# Designing a minibinder against a Mycobacteriales resolvase

The target was a resolvase from Mycobacteriales, possibly a single domain of the protein. Its site was a mostly helical surface where hydrophobic side chains lay among polar and charged ones.

Target sequence: MVGDMKVIAYIRVSTRDQLAAHGPARQREAIIEWAKRNRHRIVAEVVEDVSGTVAPFEREAWLSTVDRCCAGEADGVVVSDLSRLSRDQVRLELTIEQMATCDAVLFSTSGEEQAMLDNPEDPQRKLIRTIMAAINEYDRAMIVQRMQAGRRIKKASGGYAGGQPPFGYRGGDSSGELVPDEAEQAVLARMRSLHSEGLATRAIADVINEEGLTTRKGGRWSSASVARLIRREPVT

Starting binder, 69 residues: DIDELLEKILEIFEEFYEEYGLDPEEDIKKIKKRLKYWLRFAPYGSYDAVIQFIVDAYKLFARSYARKR

Computed backbone of the complex, before any changes:
């Protein structure tokens, strides 16, 4: 017997997709057939109901599944196809790298997807992995602390899957995700530049209003609103 | 510090554009502007938001790489 690995089957569904033909049973069948074909052992099954747009590292059941692999309960995780995790290559690579820190392996029942997983030297994958290596070298503790503050900001924005993002950000593809808004970030950068030159918040508001830089709703900036944005506390 | 991380990320993008014979001019300018300002304010954002910036920058590279081929 060759290479008998223990795997956890991960099945993702979304109650939002009421026309879906890919219920848990079909995913389970694909995974069972895959395990027989490859002589792997399925030691557990995890079913999660979450939108495919939610990043894997924000999914409680996924994170718990990876932790079980790191604890030695399994050698890896199998999915029926990679869309169960993400169609976003960057977040997929992050997930793979996270698993690799404890030697956990990601499998797909799709031969084409498995061939991609087995080829880390593809230029697009290599770029992402190189960027992630640089981030990991930087200071992972600082990044984690900022993640915790981001969760507080998301809660303060109304517990959003649907509330207003803080100024400087917009909603991304995932529920509750914040991404920088280029135009609003430019306004913030201008405010901070003027503040570093020694201008009081009232003078800053006057300058940015004269430059035609508006609030999200197209209005004018007040001294108080500028002060609040400048004093917004960083994650420590 | 965050500025050092930003510079390293930008260098990585520039190196990959050069290695694969891509024209970096417009794309690198866009990446520099968005990543620099975003990372400066990242204390208020999530780790996922940092990754989304990288996703957006990566899409520029991926488009240029596909067009070259």
């Amino acid at each position: 017997m060759v290479g008998d690995m223990k795997v956890i089957a991960y099945i993702r569904v979304s109650t939002r997709d009421q026309l879906a033909a890919h219920g848990p049973a079909r995913q389970r069948e694909a995974i069972i057939e895959w395990a027989k074909r490859n002589r792997h052992r399925i030691v557990a099954e995890v079913v999660e109901d979450v939108s495919g747009t939610v990043a894997p590292f924000e999914r409680e059941a996924w994170l718990s599944t990876v932790d079980r692999c790191c604890a030695g309960e399994a050698d890896g995780v199998v999915v029926s196809d990679l869309s169960r995790l993400s169609r976003d290559q960057v977040r997929l690579e992050l997930t793979i790298e996270q698993m690799a820190t404890c030697d956990a392996v990601l499998f797909s029942t799709s031969g084409e997807e498995q061939a991609m997983l087995d080829n880390p030297e593809d230029p697009q994958r290599k770029l992402i992995r190189t960027i992630m290596a640089a981030i990991n070298e930087y200071d992972r503790a600082m990044i984690v602390q900022r993640m915790q503050a981001g969760r507080r900001i998301k809660k303060a924005s109304g517990g959003y899957a649907g509330g207003q993002p803080p100024f400087g950000y917009r909603g991304g593809d995932s529920s509750g995700e914040l991404v920088p808004d280029e135009a609003e970030q430019a306004v913030l950068a201008r405010m901070r530049s003027l503040h570093s030159e020694g201008l009081a918040t009232r003078a800053i508001a006057d300058v940015i209003n004269e430059e035609g830089l508006t609030t999200r709703k197209g209005g004018r900036w007040s001294s108080a609103s500028v002060a609040r944005l400048i004093r917004r506390e960083p994650v420590t | 510090d965050i500025d050092e991380l930003l510079e390293k990320i930008l260098e990585i993008f520039e190196e990959f554009y050069e290695e694969y014979g891509l024209d970096p001019e417009e794309d690198i300018k866009k990446i520099k502007k968005r990543l620099k300002y975003w990372l400066r304010f990242a204390p208020y954002g999530s780790y996922d938001a940092v990754i989304q910036f990288i996703v957006d920058a990566y899409k520029l590279f991926a488009r240029s790489y596909a067009r070259k081929r």

All structures and outcomes here were predicted, and none came from measurement.

In the starting model, binder helix 1 lay along the target from P123 to Y138. Binder helix 3 met part of the same stretch, as well as the target region from D88 to L94. Each candidate was made from the running best, initially this starting design, and compared with it. Mutations always refer to the binder.

## 1. F13Y

F13Y was predicted to be deleterious and was dropped. In helix 1, F13 had rested against target L127 and I131, whereas tyrosine kept only L127. The binder shifted, and its N-terminal backbone lost its hydrogen bonds to target Y138. The added hydroxyl probably suited these aliphatic neighbours poorly.

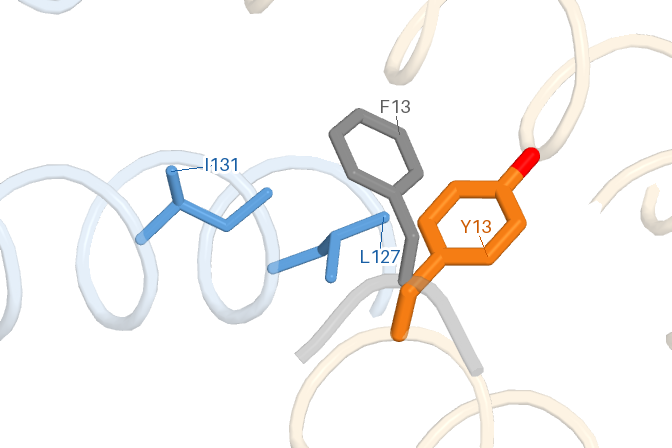
F13Y, with the old side chain in gray, the new one in orange, and target L127 and I131 in blue. Dashes in these pictures mark polar contacts in a single prediction; some don't hold up in repeat predictions, and the text doesn't count them.

## 2. A62K

With A62K, computed binding went down, so alanine stayed. Both side chains only grazed target Q124 from helix 3, so lysine added length and charge without finding a partner. The binder moved and D1 lost its backbone hydrogen bond to target Y138, but the contacts offered no clear cause.

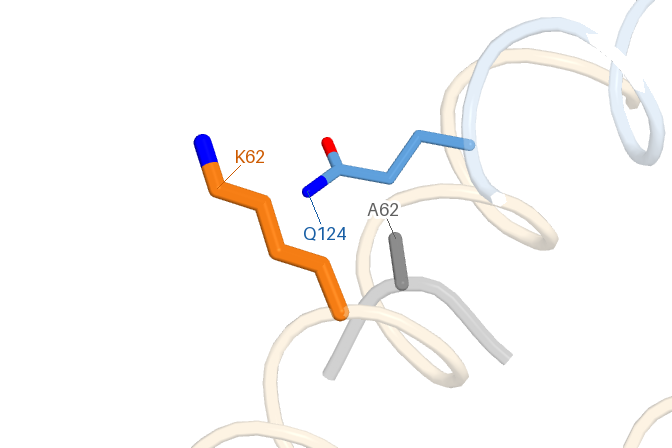
A62K beside target Q124.

## 3. A49W+K59Y

A49W+K59Y was predicted to be strongly deleterious and was discarded. Neither helix 3 position had been in stable contact with the target, and the candidate could not be placed reliably. Contacts therefore could not explain the loss or assign it to either new aromatic residue.

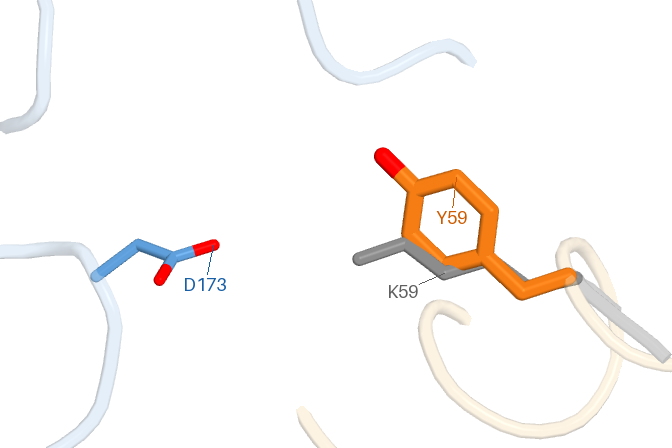
K59Y with target D173, the candidate overlaid on the earlier design's pose.

## 4. G45T+Y47N+F53M

G45T+Y47N+F53M left computed binding about level and was not kept. In helix 3, Y47 had only brushed target L94, while asparagine lay against target R146. Neither T45, in the preceding loop, nor M53 engaged the target consistently. The tyrosine at position 47 seemed to have been contributing little.

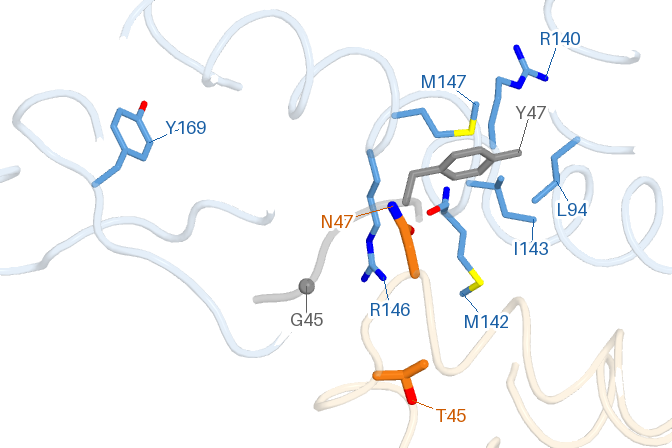
Y47N and G45T, with target residues including L94, M142, I143 and R146.

## 5. Y58H

Y58H was predicted to be beneficial, and this candidate became the running best. In helix 3, tyrosine had contacted target Q89, Q124 and I128, with a hydrogen bond to Q124. Histidine sat among target V90, Q124, L127 and I128 and hydrogen-bonded to the Q124 backbone. A smaller ring that could still form hydrogen bonds plausibly fitted this partly polar patch better. The gain came even though the binder's N-terminus lost its hydrogen bonds to target Y138.

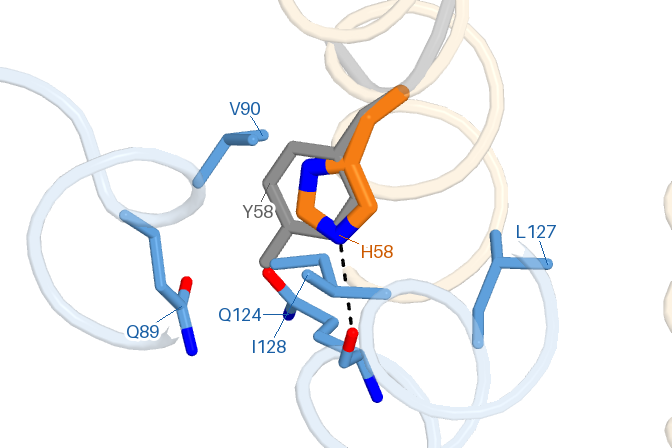
Y58H among target Q89, V90, Q124, L127 and I128, the old binder overlaid on the new pose.

## 6. D1S+E19K+Y47F

The prediction for D1S+E19K+Y47F was neutral, and the running best stood. Y47 had made only glancing contact with target M132 and I135, but phenylalanine settled against target F57, I143, R146 and M147. Meanwhile, K19 in helix 1 put a positive charge near target K126, and S1 remained peripheral. Repulsion may have cancelled a packing gain, though this candidate could not separate the two.

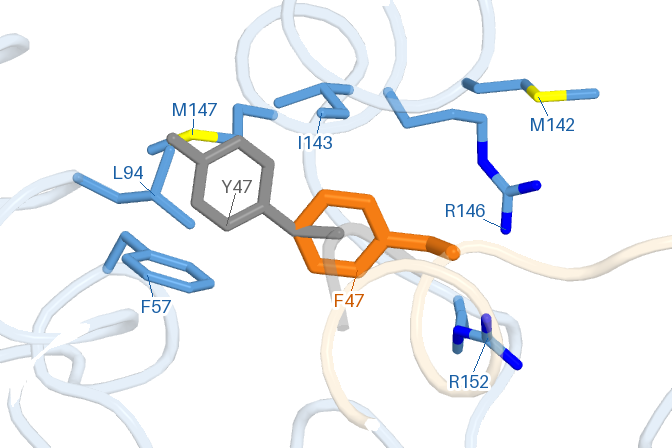
Y47F, with target residues including F57, I143, R146 and M147.

## 7. Y47F+D48E+Q52N

Computed binding went up with Y47F+D48E+Q52N, and all three mutations were carried forward. F47 again lay against target F57, I143, R146 and M147, a largely nonpolar environment suited to a phenyl ring. N52 hydrogen-bonded to target R91, which Q52 had scarcely reached in the running best. Binder I9 and V50 also gained contact with target I135.

Position 48 looked less favorable, exchanging a salt bridge with target R91 for a place near the like charge of target E58. The new packing and hydrogen bond may have outweighed this, but no mutation could be credited alone.

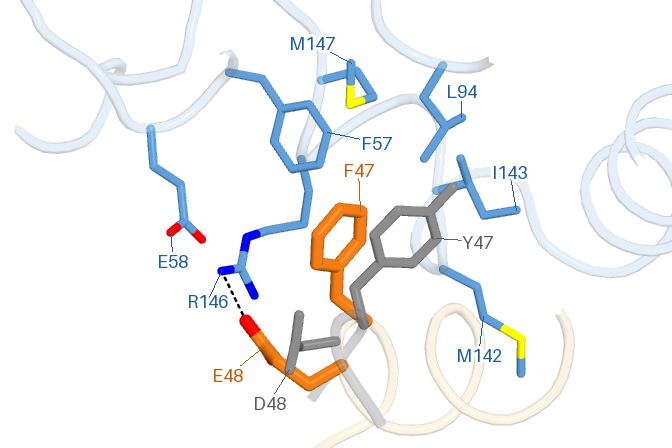
Y47F and D48E, with target residues including F57, E58, I143, R146 and M147.

## 8. S46D+I54L+H58F

S46D+I54L+H58F was predicted to be deleterious and was set aside. F58 kept histidine's neighbours and added target L127, but its ring could not retain the hydrogen bond to target Q124. L54 added target M132 to its contacts, D46 stayed off the interface, and binder V50 lost target I135 and I143. Either the missing hydrogen bond or the altered shape at position 54 could have contributed.

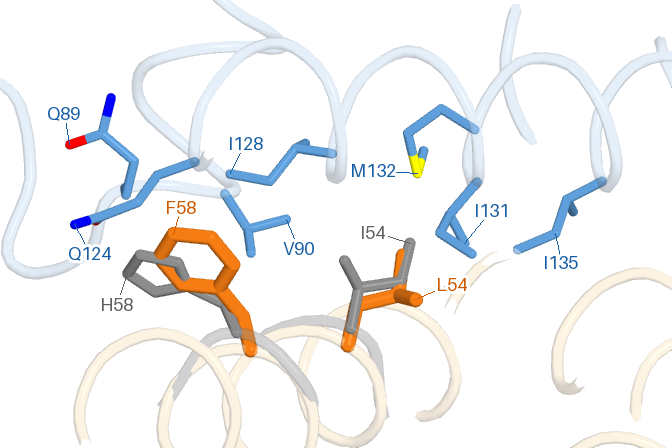
H58F and I54L, with target residues including Q124, I128, I131 and M132, the old binder overlaid on the new pose.

## 9. R69Q

R69Q was predicted to be neutral and was not adopted. Neither version of the C-terminal residue held a contact with the target. The pose shifted and binder K8 lost its salt bridge to target E137, which suggested that this pair mattered little.

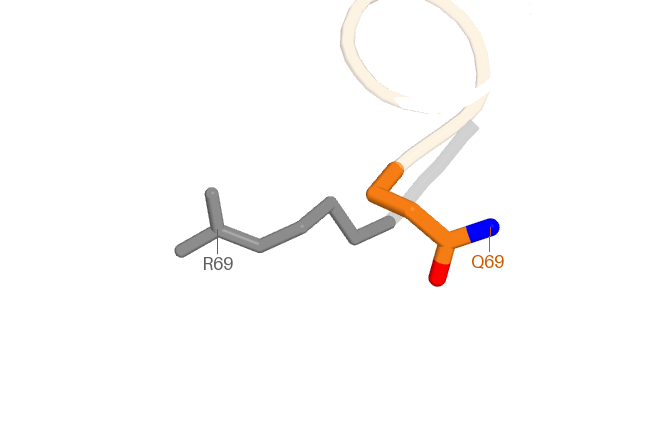
R69Q, with no target residue near enough to be drawn.

## 10. D1S+F47Y

Computed binding went down sharply with D1S+F47Y, and the running best was unchanged. Residue 1 still only skimmed target Y138. Y47 stayed against target F57, I143 and R146 but traded M147 for M142, while binder V50 lost target I143. Placing a hydroxyl in mostly nonpolar surroundings was a plausible cost, since it would have to shed water with no evident partner.

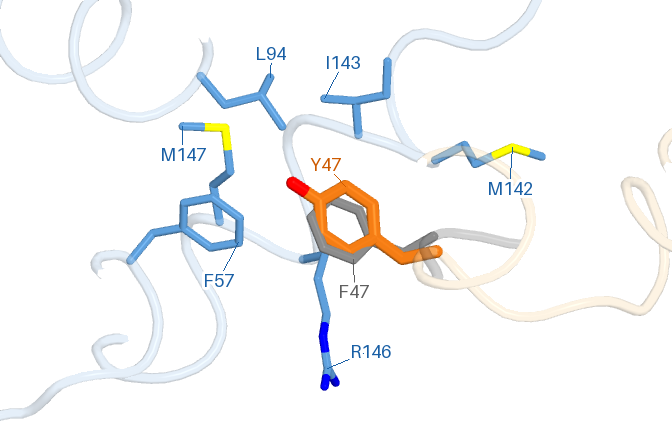
F47Y among target F57, L94, M142, I143, R146 and M147.

## 11. G21D

G21D made no appreciable difference to computed binding and was not retained. This loop position after helix 1 had no lasting target contact as either glycine or aspartate, consistent with that result.

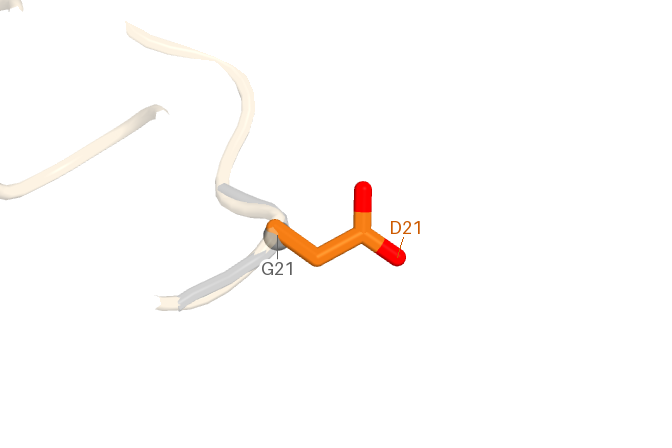
G21D, the old binder overlaid on the new pose, with no target residue close enough to show.

## 12. A57L+F61W

The pair A57L+F61W was predicted to be deleterious and went no further. L57 pressed against target I131, which alanine had hardly reached, and W61 kept phenylalanine's contacts with target P123, Q124 and L127. No lost contact explained the result. The binder did shift, so the extra bulk on helix 3 may have disturbed the fit.

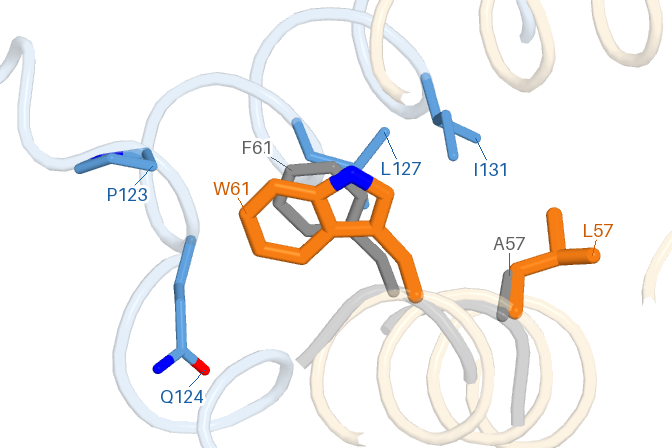
F61W and A57L beside target P123, Q124, L127 and I131.

## 13. D1S

On its own, D1S was predicted to be neutral, so aspartate remained. Both residues made only marginal contact with target Y138. Because candidate 10 came from the same running best, this result pointed to F47Y as the source of that large predicted loss.

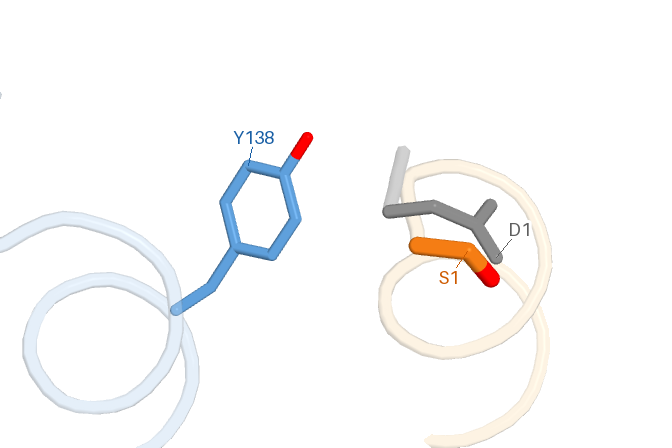
D1S beside target Y138.

## 14. I54T+Y65L

With I54T+Y65L, computed binding went up, giving a new running best. T54 kept target V90 and I131 but gave up I135, and L65 contacted target P123 as tyrosine had. As the binder moved, I9 reached target I131 and F47 reached target M142, while binder L5 and K8 left target A134 and the K8 salt bridge to target E137 broke. Smaller side chains may have let helix 3 seat better, with threonine preserving isoleucine's β-branched shape. Neither mutation was tested alone.

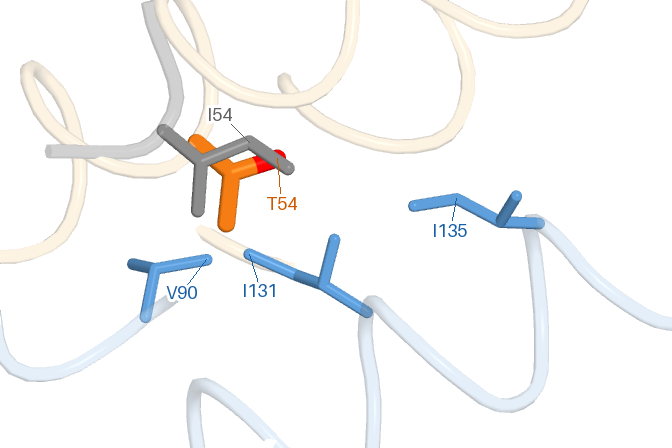
I54T with target V90, I131 and I135, the old binder overlaid on the new pose.

## 15. F41M+F47Y+F61H

F41M+F47Y+F61H was predicted to be strongly deleterious and was rejected. Y47 left the patch formed by target F57, M142, I143 and R146 and touched only M147. H61 retained target L127 but lost P123 and Q124. Position 41, in helix 2, stayed off the interface. Packing thus thinned toward both ends of helix 3. This agreed with the earlier evidence against F47Y, although the loss could not be divided among the mutations.

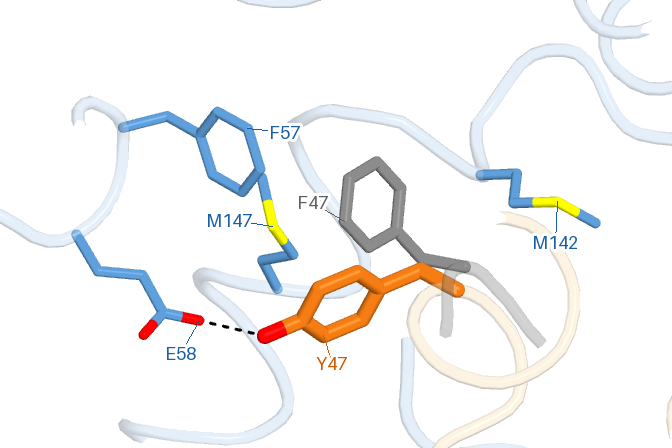
F47Y with target F57, E58, M142 and M147, the old binder overlaid on the new pose.

## The resulting design

The overall best was candidate 14, which carried Y47F+D48E+Q52N+I54T+Y58H+Y65L relative to the start. Its computed binding was far better than the starting design's, and its interface was modelled with confidence.

Final sequence: DIDELLEKILEIFEEFYEEYGLDPEEDIKKIKKRLKYWLRFAPYGSFEAVINFTVDAHKLFARSLARKR

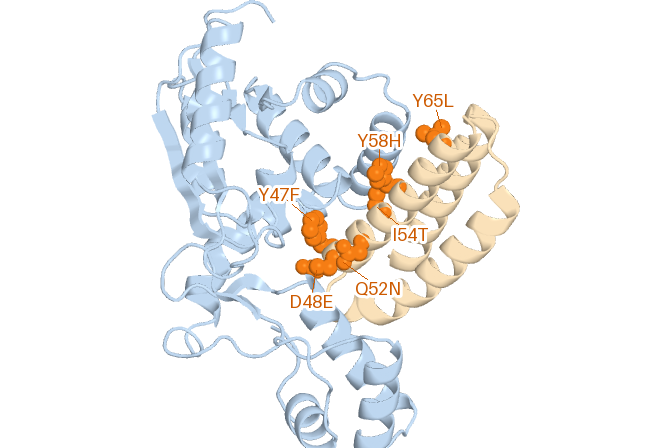
The whole final complex, with the target in pale blue, the binder in pale orange, and side chains that differ from the start as orange spheres.

## What this target wanted from a binder

The predictions favored two helices covering the target's hydrophobic stretch. On binder helix 1, the nonpolar L5, I9, I12 and F16 covered target L127, T130, I131, I135 and Y138, while E19 paired with target K126.

On helix 3, the clearest preferences were phenylalanine at 47, against target F57, M142, I143 and R146, and a compact, hydrogen-bonding histidine at 58, between target Q89 and Q124. Aliphatic I51 and V55 covered the region around target V90 and L94, and F61 met target P123, Q124 and L127. The final model also paired E48 with target R146 and N52 with target R91, and placed the smaller T54 and L65 against target I131 and P123, respectively. These four mutations were favored only in combinations.

The predictions argued against adding a hydroxyl to F13 or F47, and against lysine at 62. Less certainly, because the mutations came in groups, they disfavored losing the hydrogen bond at 58, enlarging 57 and 61 together, histidine at 61, and large aromatics at 49 and 59. Changes at binder positions 1, 21 and 69 offered no predicted gain.